Reading side-chain substitutions in a nanobody against a bacterial GYD domain-containing protein

The target, a bacterial GYD domain-containing protein, had this sequence: MPTYCMLINFTDQGIRTIRDGGKRIDAGRELAKSLGLTLDKLDLCMGPYDVLVHMTAPNDEAVAKFVLALASRGNVRTTTMKTFSEQEYRKMLAELPPA

The starting nanobody had this sequence: ELQLVESGGGLVQAGGSLTVSCAASGRLSDSDAIGWSRQAPGKERELVAGIVFGVFTNYADTVKGRFTISRDNAKNTLYLQMNSLKPEDTAMYYCAAIKFDDDGGYSLYWGQGTQVTVSG

This is the structural model for those sequences.
């Protein structure tokens, strides 16, 4: 299955209820499941982003639906990237023609 | 606070059909996510079917083509039509809702479950 990385920033609205963050994480995992996604890893970040999530999804459309559902109430803004594993990256490199 | 009450479970023979229902107290908006999960004895709870924005449906691979999730917004009720039932479908079936709160949160609600038993 394809994998993705989502970088999340809390909006002002989202941060006001941050003490409920554990419930939000639990709800987010169930929301992801409802759309066919798995949240493989979730980390709180320091720096320009607040949360990093690694996800596995069947396709780009499932990820887009998750982003729409997650962000629809204005609690977060997201930046999502499709990722390839090191093994997949090395396979692509091996397919390149000689210099 | 949202309350979810499941009904319609029971005993059914393999190959049979059954519909379970979930009544919600209060309105669910189209942006809320709702679905069915199940838990067999000694196993973890697993997603069966979900519907998001009232239109985005997803099914576990083990039930695709046999189960259909639907939602009646006027009755505030979620349905799961289960066809071609197998003994492996035996489980407690739970309704769940993810409600988007006006204060910027998400709230997860679970029902108490309804037992579905498939014999034979």
């Amino acid at each position: 299955m394809p994998t993705y990385c989502m970088l999340i920033n809390f909006t002002d609205q989202g941060i006001r209820t941050i003490r409920d963050g554990g419930k939000r994480i639990d709800a987010g995992r169930e929301l992801a499941k409802s759309l066919g996604l798995t949240l493989d890893k979730l980390d709180l970040c320091m720096g320009p982003y607040d949360v990093l999530v690694h996800m596995t999804a069947p396709n780009d459309e499932a990820v887009a639906k998750f982003v729409l559902a997650l962000a629809s109430r204005g609690n977060v803004r997201t930046t999502t990237m499709k990722t390839f594993s090191e093994q997949e990256y090395r396979k692509m490199l091996a397919e390149l023609p000689p210099a | 606070e949202l309350q979810l009450v499941e009904s319609g479970g029971g005993l059914v023979q393999a190959g049979g059909s059954l519909t379970v229902s979930c009544a919600a107290s209060g309105r669910l908006s189209d942006s809320d996510a709702i679905g069915w999960s199940r838990q067999a004895p000694g196993k973890e709870r697993e997603l069966v079917a979900g519907i998001v924005f009232g239109v985005f449906t997803n099914y576990a691979d083990t039930v695709k083509g046999r189960f259909t999730i639907s939602r009646d917004n006027a009755k505030n009720t979620l349905y799961l039509q289960m066809n071609s039932l197998k003994p492996e479908d035996t489980a407690m079936y739970y309704c769940a809702a993810i409600k988007f709160d006006d204060d910027g949160g998400y709230s997860l609600y679970w029902g108490q479950g309804t037992q579905v038993t498939v014999s034979g």

The site was mostly helical, taking in target Q13, much of the stretch from D20 to G36, and a second stretch from K65 to N75. All structures were computed, and each outcome reflects a structure prediction model's score for the interface, not a measurement. Numbering runs sequentially along each chain rather than by an antibody scheme. Every substitution was made in the binder, and each candidate was built on and compared with the best design so far, called the template.

The first candidate carried G50Q/F53V in CDR2, where the original residues had no assignable contacts because the starting design could not be placed reliably. The pair was computed to be unfavorable. The pose remained uncertain, so contacts offered no explanation, and the starting design stayed as the template.

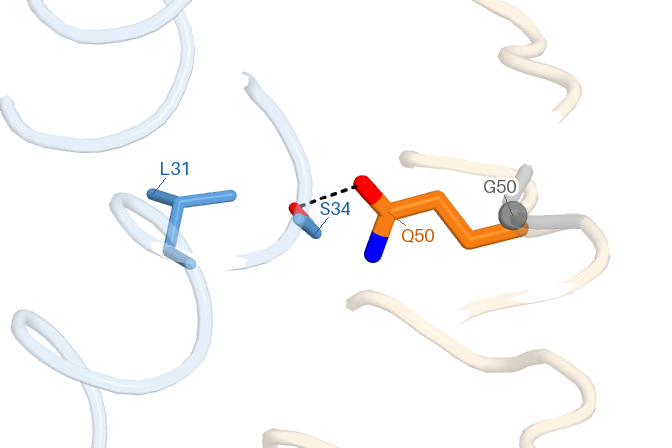
G50Q near target L31 and S34, with the old binder laid onto the new pose, the old side chain in gray, the new one in orange and target residues in blue. Here and below, any dashes link polar atoms that lie close in one sampled model; the discussion ignores those that don't recur across predictions.

Y106M replaced a CDR3 tyrosine, likewise without known partners. This candidate was more likely to bind, by the model, and became the template. It adopted a defined pose with M106 against target A27. A flexible, unbranched methionine probably fitted beside that small helical residue more readily than a rigid ring.

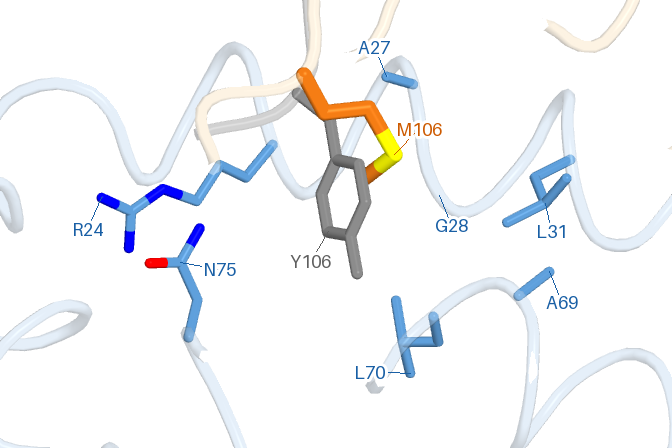
Y106M among target R24, A27, G28, L31, A69, L70 and N75.

A33T enlarged a CDR1 alanine that only grazed target L31. It was predicted to be tolerated, without benefit, and was not kept. T33 packed against that leucine and binder N58 gained a hydrogen bond to the target S34 backbone. These gains may have been offset as binder L47 and I98 lost contact with target K33 and A27, respectively, and binder D103 approached the like charge of target D20.

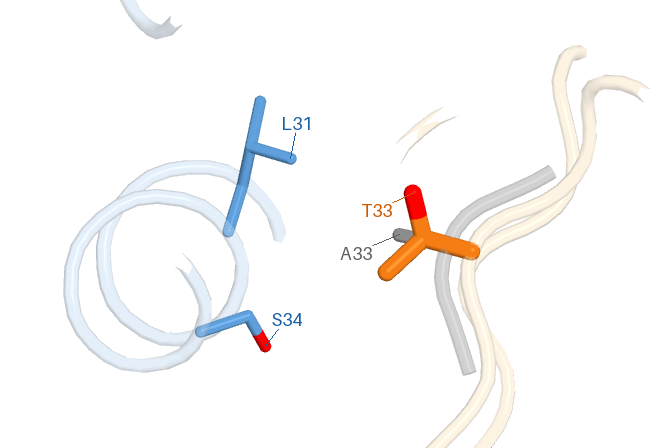
A33T beside target L31 and S34.

L108Q put an amide in place of a CDR3 leucine that lay against target D26, A27 and E30. The candidate was inferior by the score. Q108 only brushed target E30, and the pose shifted, taking binder L47 off target K33 and S34. Even acidic residues offer carbon atoms for packing, and leucine apparently covered these better than glutamine.

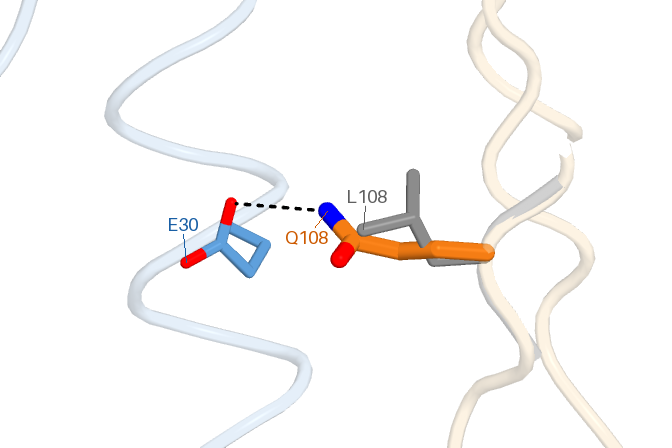
L108Q near target E30, with the old binder laid onto the new pose.

F56W enlarged a CDR2 ring that rested on target L35 and K65. It was predicted to be strongly advantageous and joined Y106M in the template. W56 kept both partners and reached target L68, which binder F53 released, while binder D32 formed a salt bridge with target R73. The broader indole probably covered the two leucines and the lysine's hydrocarbon stem more completely.

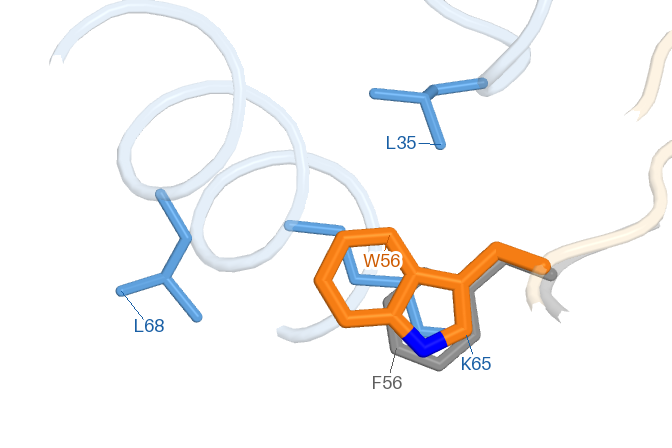
F56W with target L35, K65 and L68.

D103N removed the charge from a CDR3 aspartate in light contact with target Q13, T17 and N75. The effect was computed to be neutral, and the template stood. N103 skimmed the same residues and target R24, suggesting that this position was too loosely engaged for its charge to matter much.

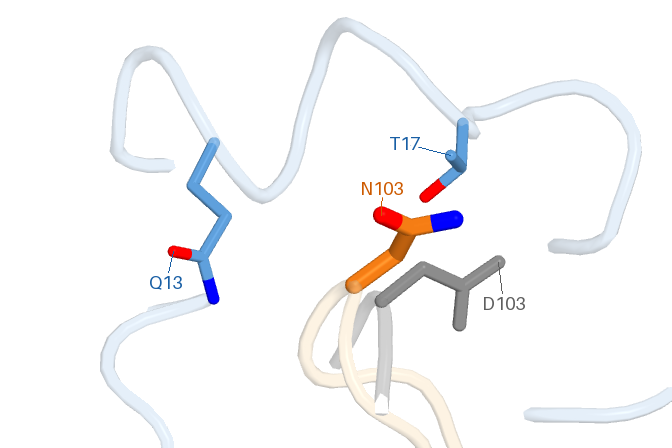
D103N near target Q13 and T17.

D101E/D103N paired that change at the rim with a longer acid at binder position 101, where aspartate had no consistent partner. The candidate was level with the template by the score and was set aside. E101 grazed target R73, and N103 stayed loosely engaged. Binder D32 lost its salt bridge with target R73, a hint that the bridge contributed little.

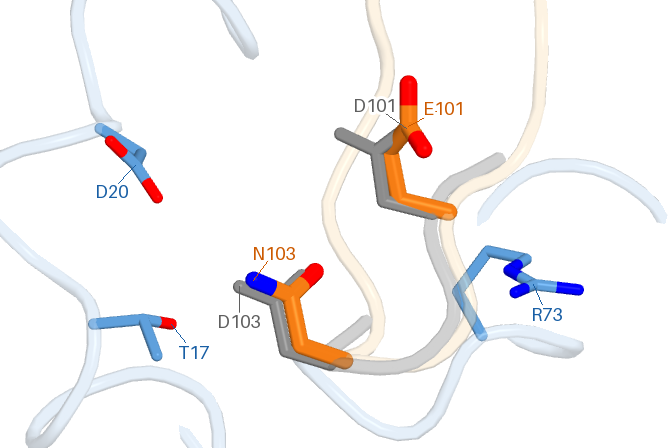
D101E/D103N with target T17, D20 and R73.

F53Y added a hydroxyl to a CDR2 ring that sat on target A69. By the model, this candidate was less likely to bind. Yet Y53 retained the packing and formed hydrogen bonds to target S72 and the target A69 backbone. The contacts did not explain the loss, although a hydroxyl must give up water on entering an interface, and its new bonds may not repay that cost.

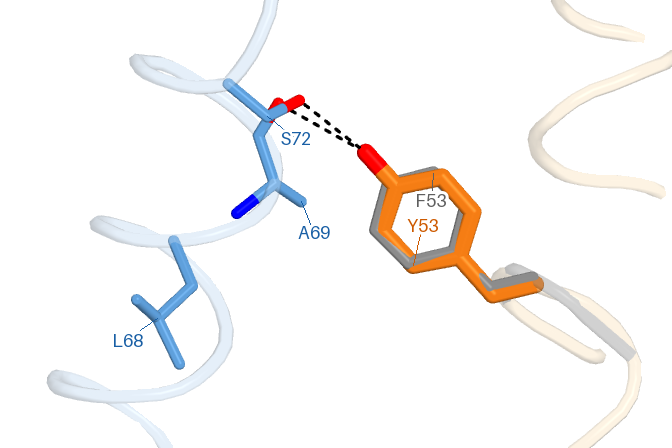
F53Y beside target L68, A69 and S72.

F100M/L108M changed two CDR3 residues, the phenylalanine lying on target A69 and R73 and the leucine on target D26, A27 and E30. The combination was predicted to be damaging. M100 held only target R73, M108 held only target E30, and binder D32 lost its salt bridge. Reduced packing was a plausible cause, but neither substitution could be blamed separately.

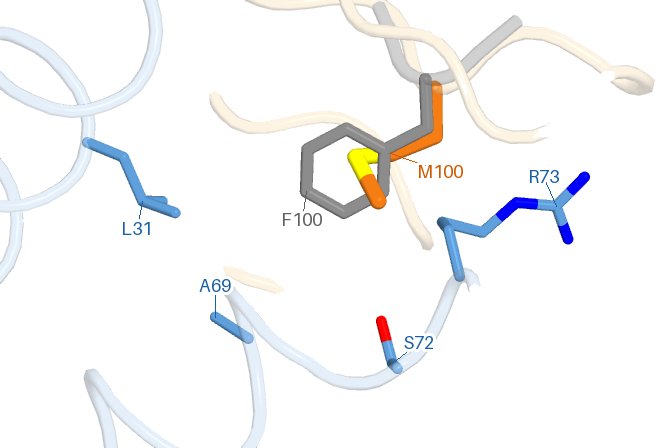
F100M with target L31, A69, S72 and R73.

D101E was then made alone, lengthening the CDR3 aspartate that lacked a lasting target contact. Predicted binding was essentially unchanged, so the template kept D101. The glutamate just reached target R73, apparently too lightly for the opposite charges to bring any benefit.

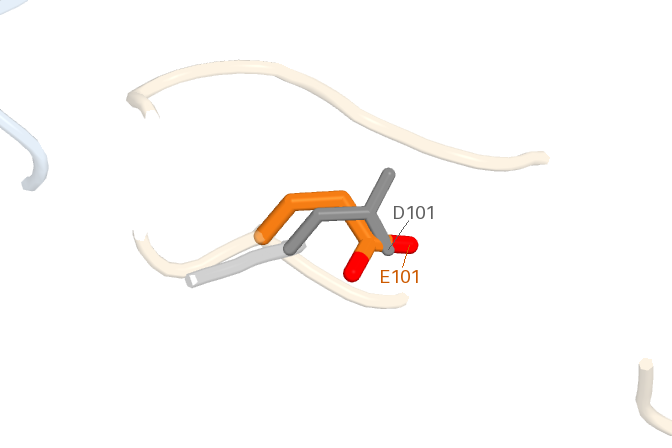
D101E, with no target residue close enough to be drawn.

S107D introduced an acid at a CDR3 serine that skimmed target A27. It was computed to be neither favorable nor unfavorable and was not retained. D107 had no stable partner, which may explain why the charge was accepted. Binder D102 gained a salt bridge with target R73, without any net advantage.

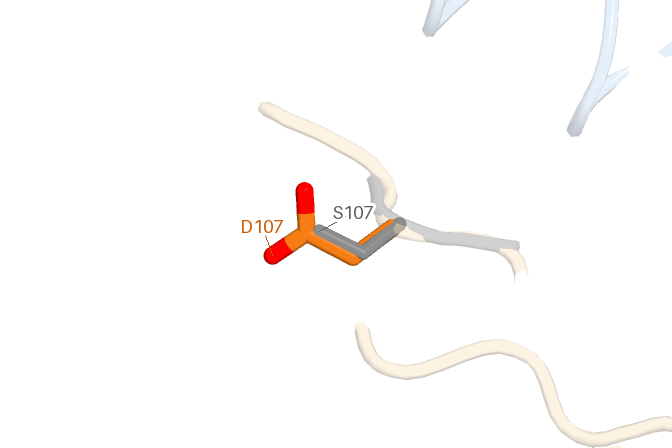
S107D, with no target residue within drawing distance.

D32W exchanged the CDR1 aspartate that bridged to target R73 for a bulky aromatic residue. The substitution was predicted to be tolerated but no improvement, leaving the template as it was. W32 made no persistent contact, while binder D103 gained a backbone hydrogen bond to target Q13. The salt bridge again appeared dispensable, making it an unlikely source of the earlier gain from F56W.

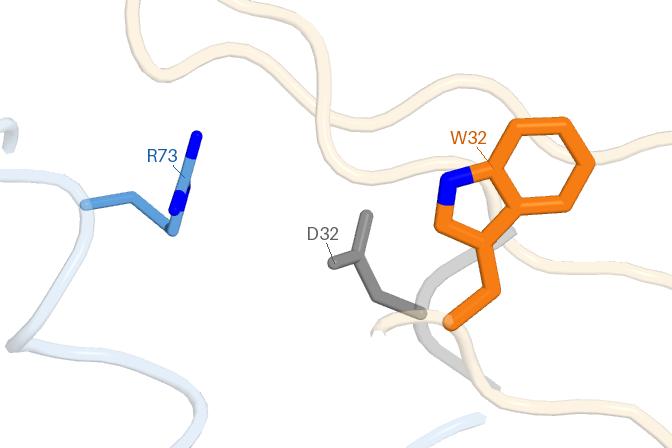
D32W near target R73.

W56F/N58T altered two CDR2 residues, the tryptophan covering target L35, K65 and L68 and an asparagine lightly touching target K33 through G36. This candidate was far inferior by the score. T58 packed against target S34 and hydrogen-bonded to its backbone, but F56 fell short of target L68, which passed back to binder F53. The smaller ring probably contributed, given the earlier result at position 56, though the threonine's own effect was not isolated.

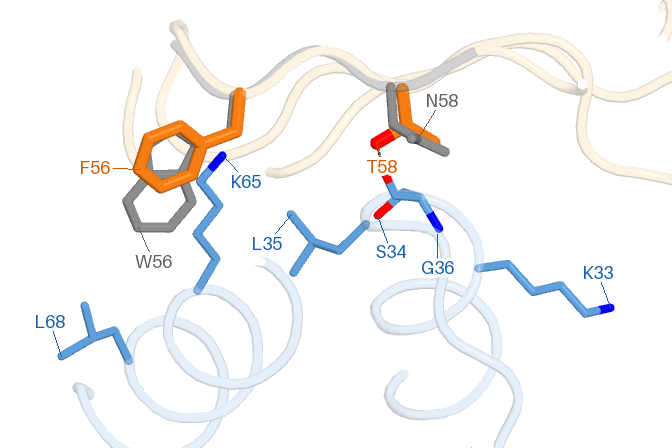
W56F/N58T with target K33, S34, L35, G36, K65 and L68.

A33P/D101E replaced the CDR1 alanine at the edge of target L31 and the unengaged CDR3 aspartate. The pair was computed to be favorable, and both entered the template. P33 packed against target L31, and E101 made a backbone hydrogen bond to target R73. Binder M106 also reached that arginine and the binder D103 backbone bonded to target Q13, while binder D32 lost its salt bridge.

Since D101E alone had been neutral, the proline seemed necessary, either by itself or together with the glutamate. Threonine had also packed on target L31 without benefit, so proline's restriction of the backbone may have mattered more than that contact.

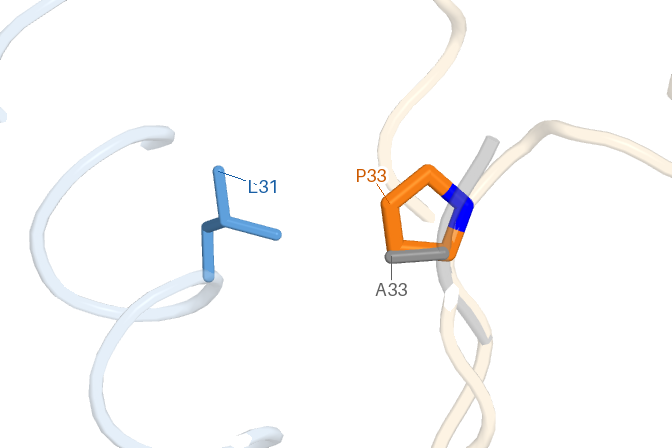
A33P beside target L31.

F100D placed an acid where the CDR3 phenylalanine leaned on target R73. The model made this candidate much less likely to bind. D100 kept contact with the arginine and added a salt bridge, but binder E101 and D103 lost their backbone hydrogen bonds to the target. An ion pair apparently could not replace a ring that supplied packing surface and perhaps positioned the loop.

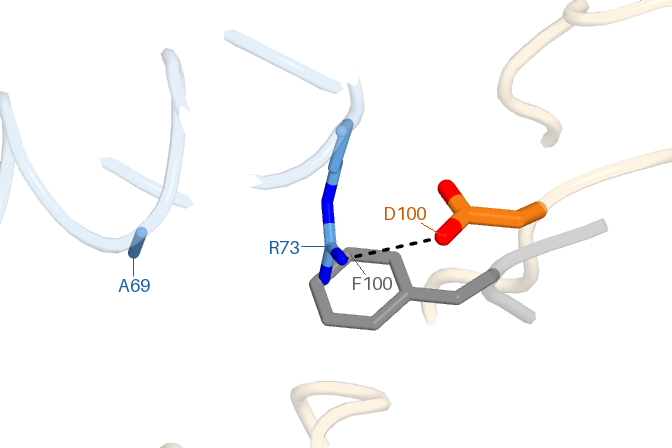
F100D with target A69 and R73.

M106Y restored the original tyrosine where methionine now contacted target R24, A27 and R73. The reversal was predicted to be severely damaging. Y106 kept both arginines and hydrogen-bonded to the target L70 backbone, but lost target A27, and binder D103 lost its bond to target Q13. This supported the inference that methionine's fit against the helix was worth more than an added polar bond.

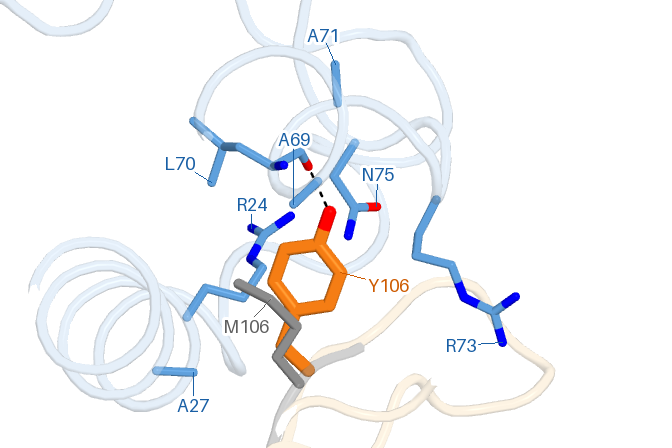
M106Y among target R24, A27, A69, L70, A71, R73 and N75.

G105A added a methyl group to a CDR3 glycine that brushed target R73 and N75. It was computed to be highly unfavorable. A105 retained only a faint contact with target N75, and neighboring binder M106 came away from target R73. Glycine permits backbone angles that strain other residues, so even this small addition may have distorted the loop.

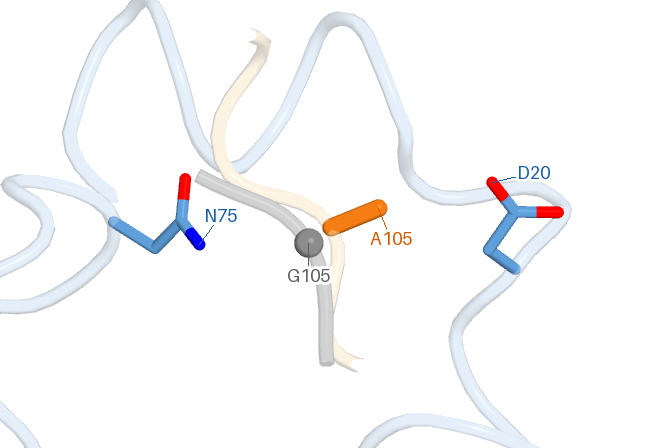
G105A near target D20 and N75.

W56F, this time alone, shrank the ring spanning target L35, K65 and L68. By the score, the candidate was inferior to the template. F56 kept the first two partners and lost target L68, with no contact changes elsewhere. This was the cleanest evidence that tryptophan's advantage probably lay in its greater reach.

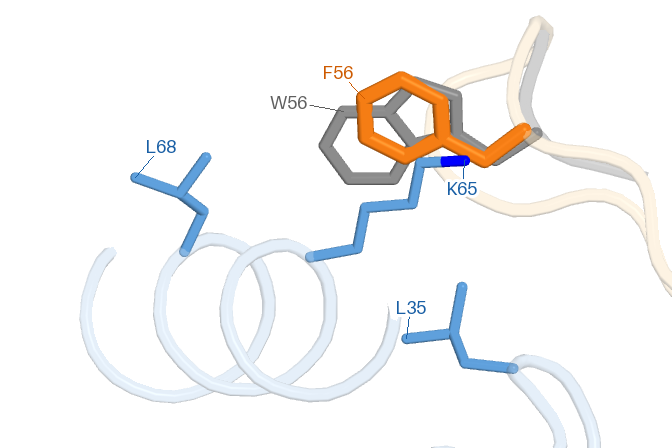
W56F with target L35, K65 and L68.

G104L put a branched side chain on a CDR3 glycine that made a backbone hydrogen bond to target N75. The candidate was far less likely to bind, by the model, and was dropped. L104 preserved the bond and packed against target Q13, but binder M106 lost target R24. As at position 105, replacing glycine seemed to disturb the seating of the methionine.

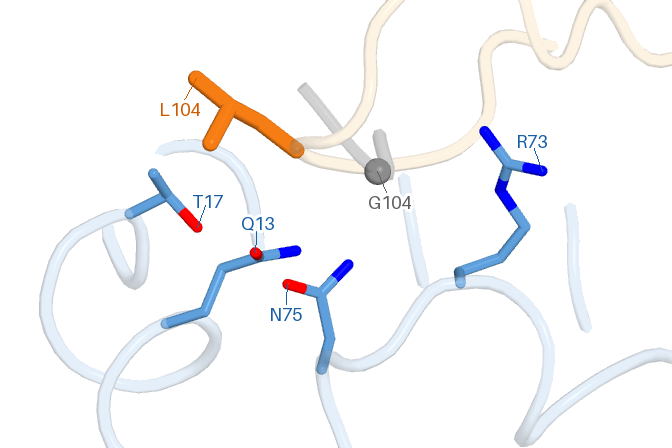
G104L with target Q13, T17, R73 and N75.

The best design overall carried A33P/F56W/D101E/Y106M. It was far superior to the starting nanobody by the score, and its interface was predicted with confidence.

Its sequence was: ELQLVESGGGLVQAGGSLTVSCAASGRLSDSDPIGWSRQAPGKERELVAGIVFGVWTNYADTVKGRFTISRDNAKNTLYLQMNSLKPEDTAMYYCAAIKFEDDGGMSLYWGQGTQVTVSG

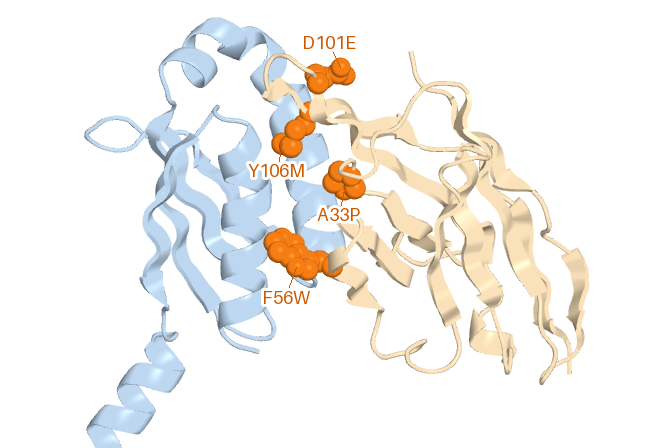
The whole final complex, with the target in pale blue, the binder in pale orange and the side chains that differ from the start as orange spheres.

Against this target, the predictions favored well-fitted, largely nonpolar side chains laid along the helices. The clearest preferences were for a flexible methionine at binder position 106, against target R24, A27 and R73, and a broad tryptophan at 56, across target L35, K65 and L68. They also favored keeping binder L108 on target D26, A27 and E30, binder F53 on target A69, and binder F100 on target R73. Proline at binder position 33, beside target L31, was favored in combination with glutamate at 101. Binder L47, V52, N58, I98 and W110 completed the packing along target A27 to L35, though none was varied alone.

The predictions argued against replacing the binder's glycines at 104 and 105, shrinking the ring at 56, returning to tyrosine at 106, or making positions 53, 100 and 108 more polar. Binder positions 32, 103 and 107 accepted the changes tried without gain. An added hydrogen bond or salt bridge was a poor guide to predicted binding, especially when it came at the expense of nonpolar packing or the backbone contacts of CDR3.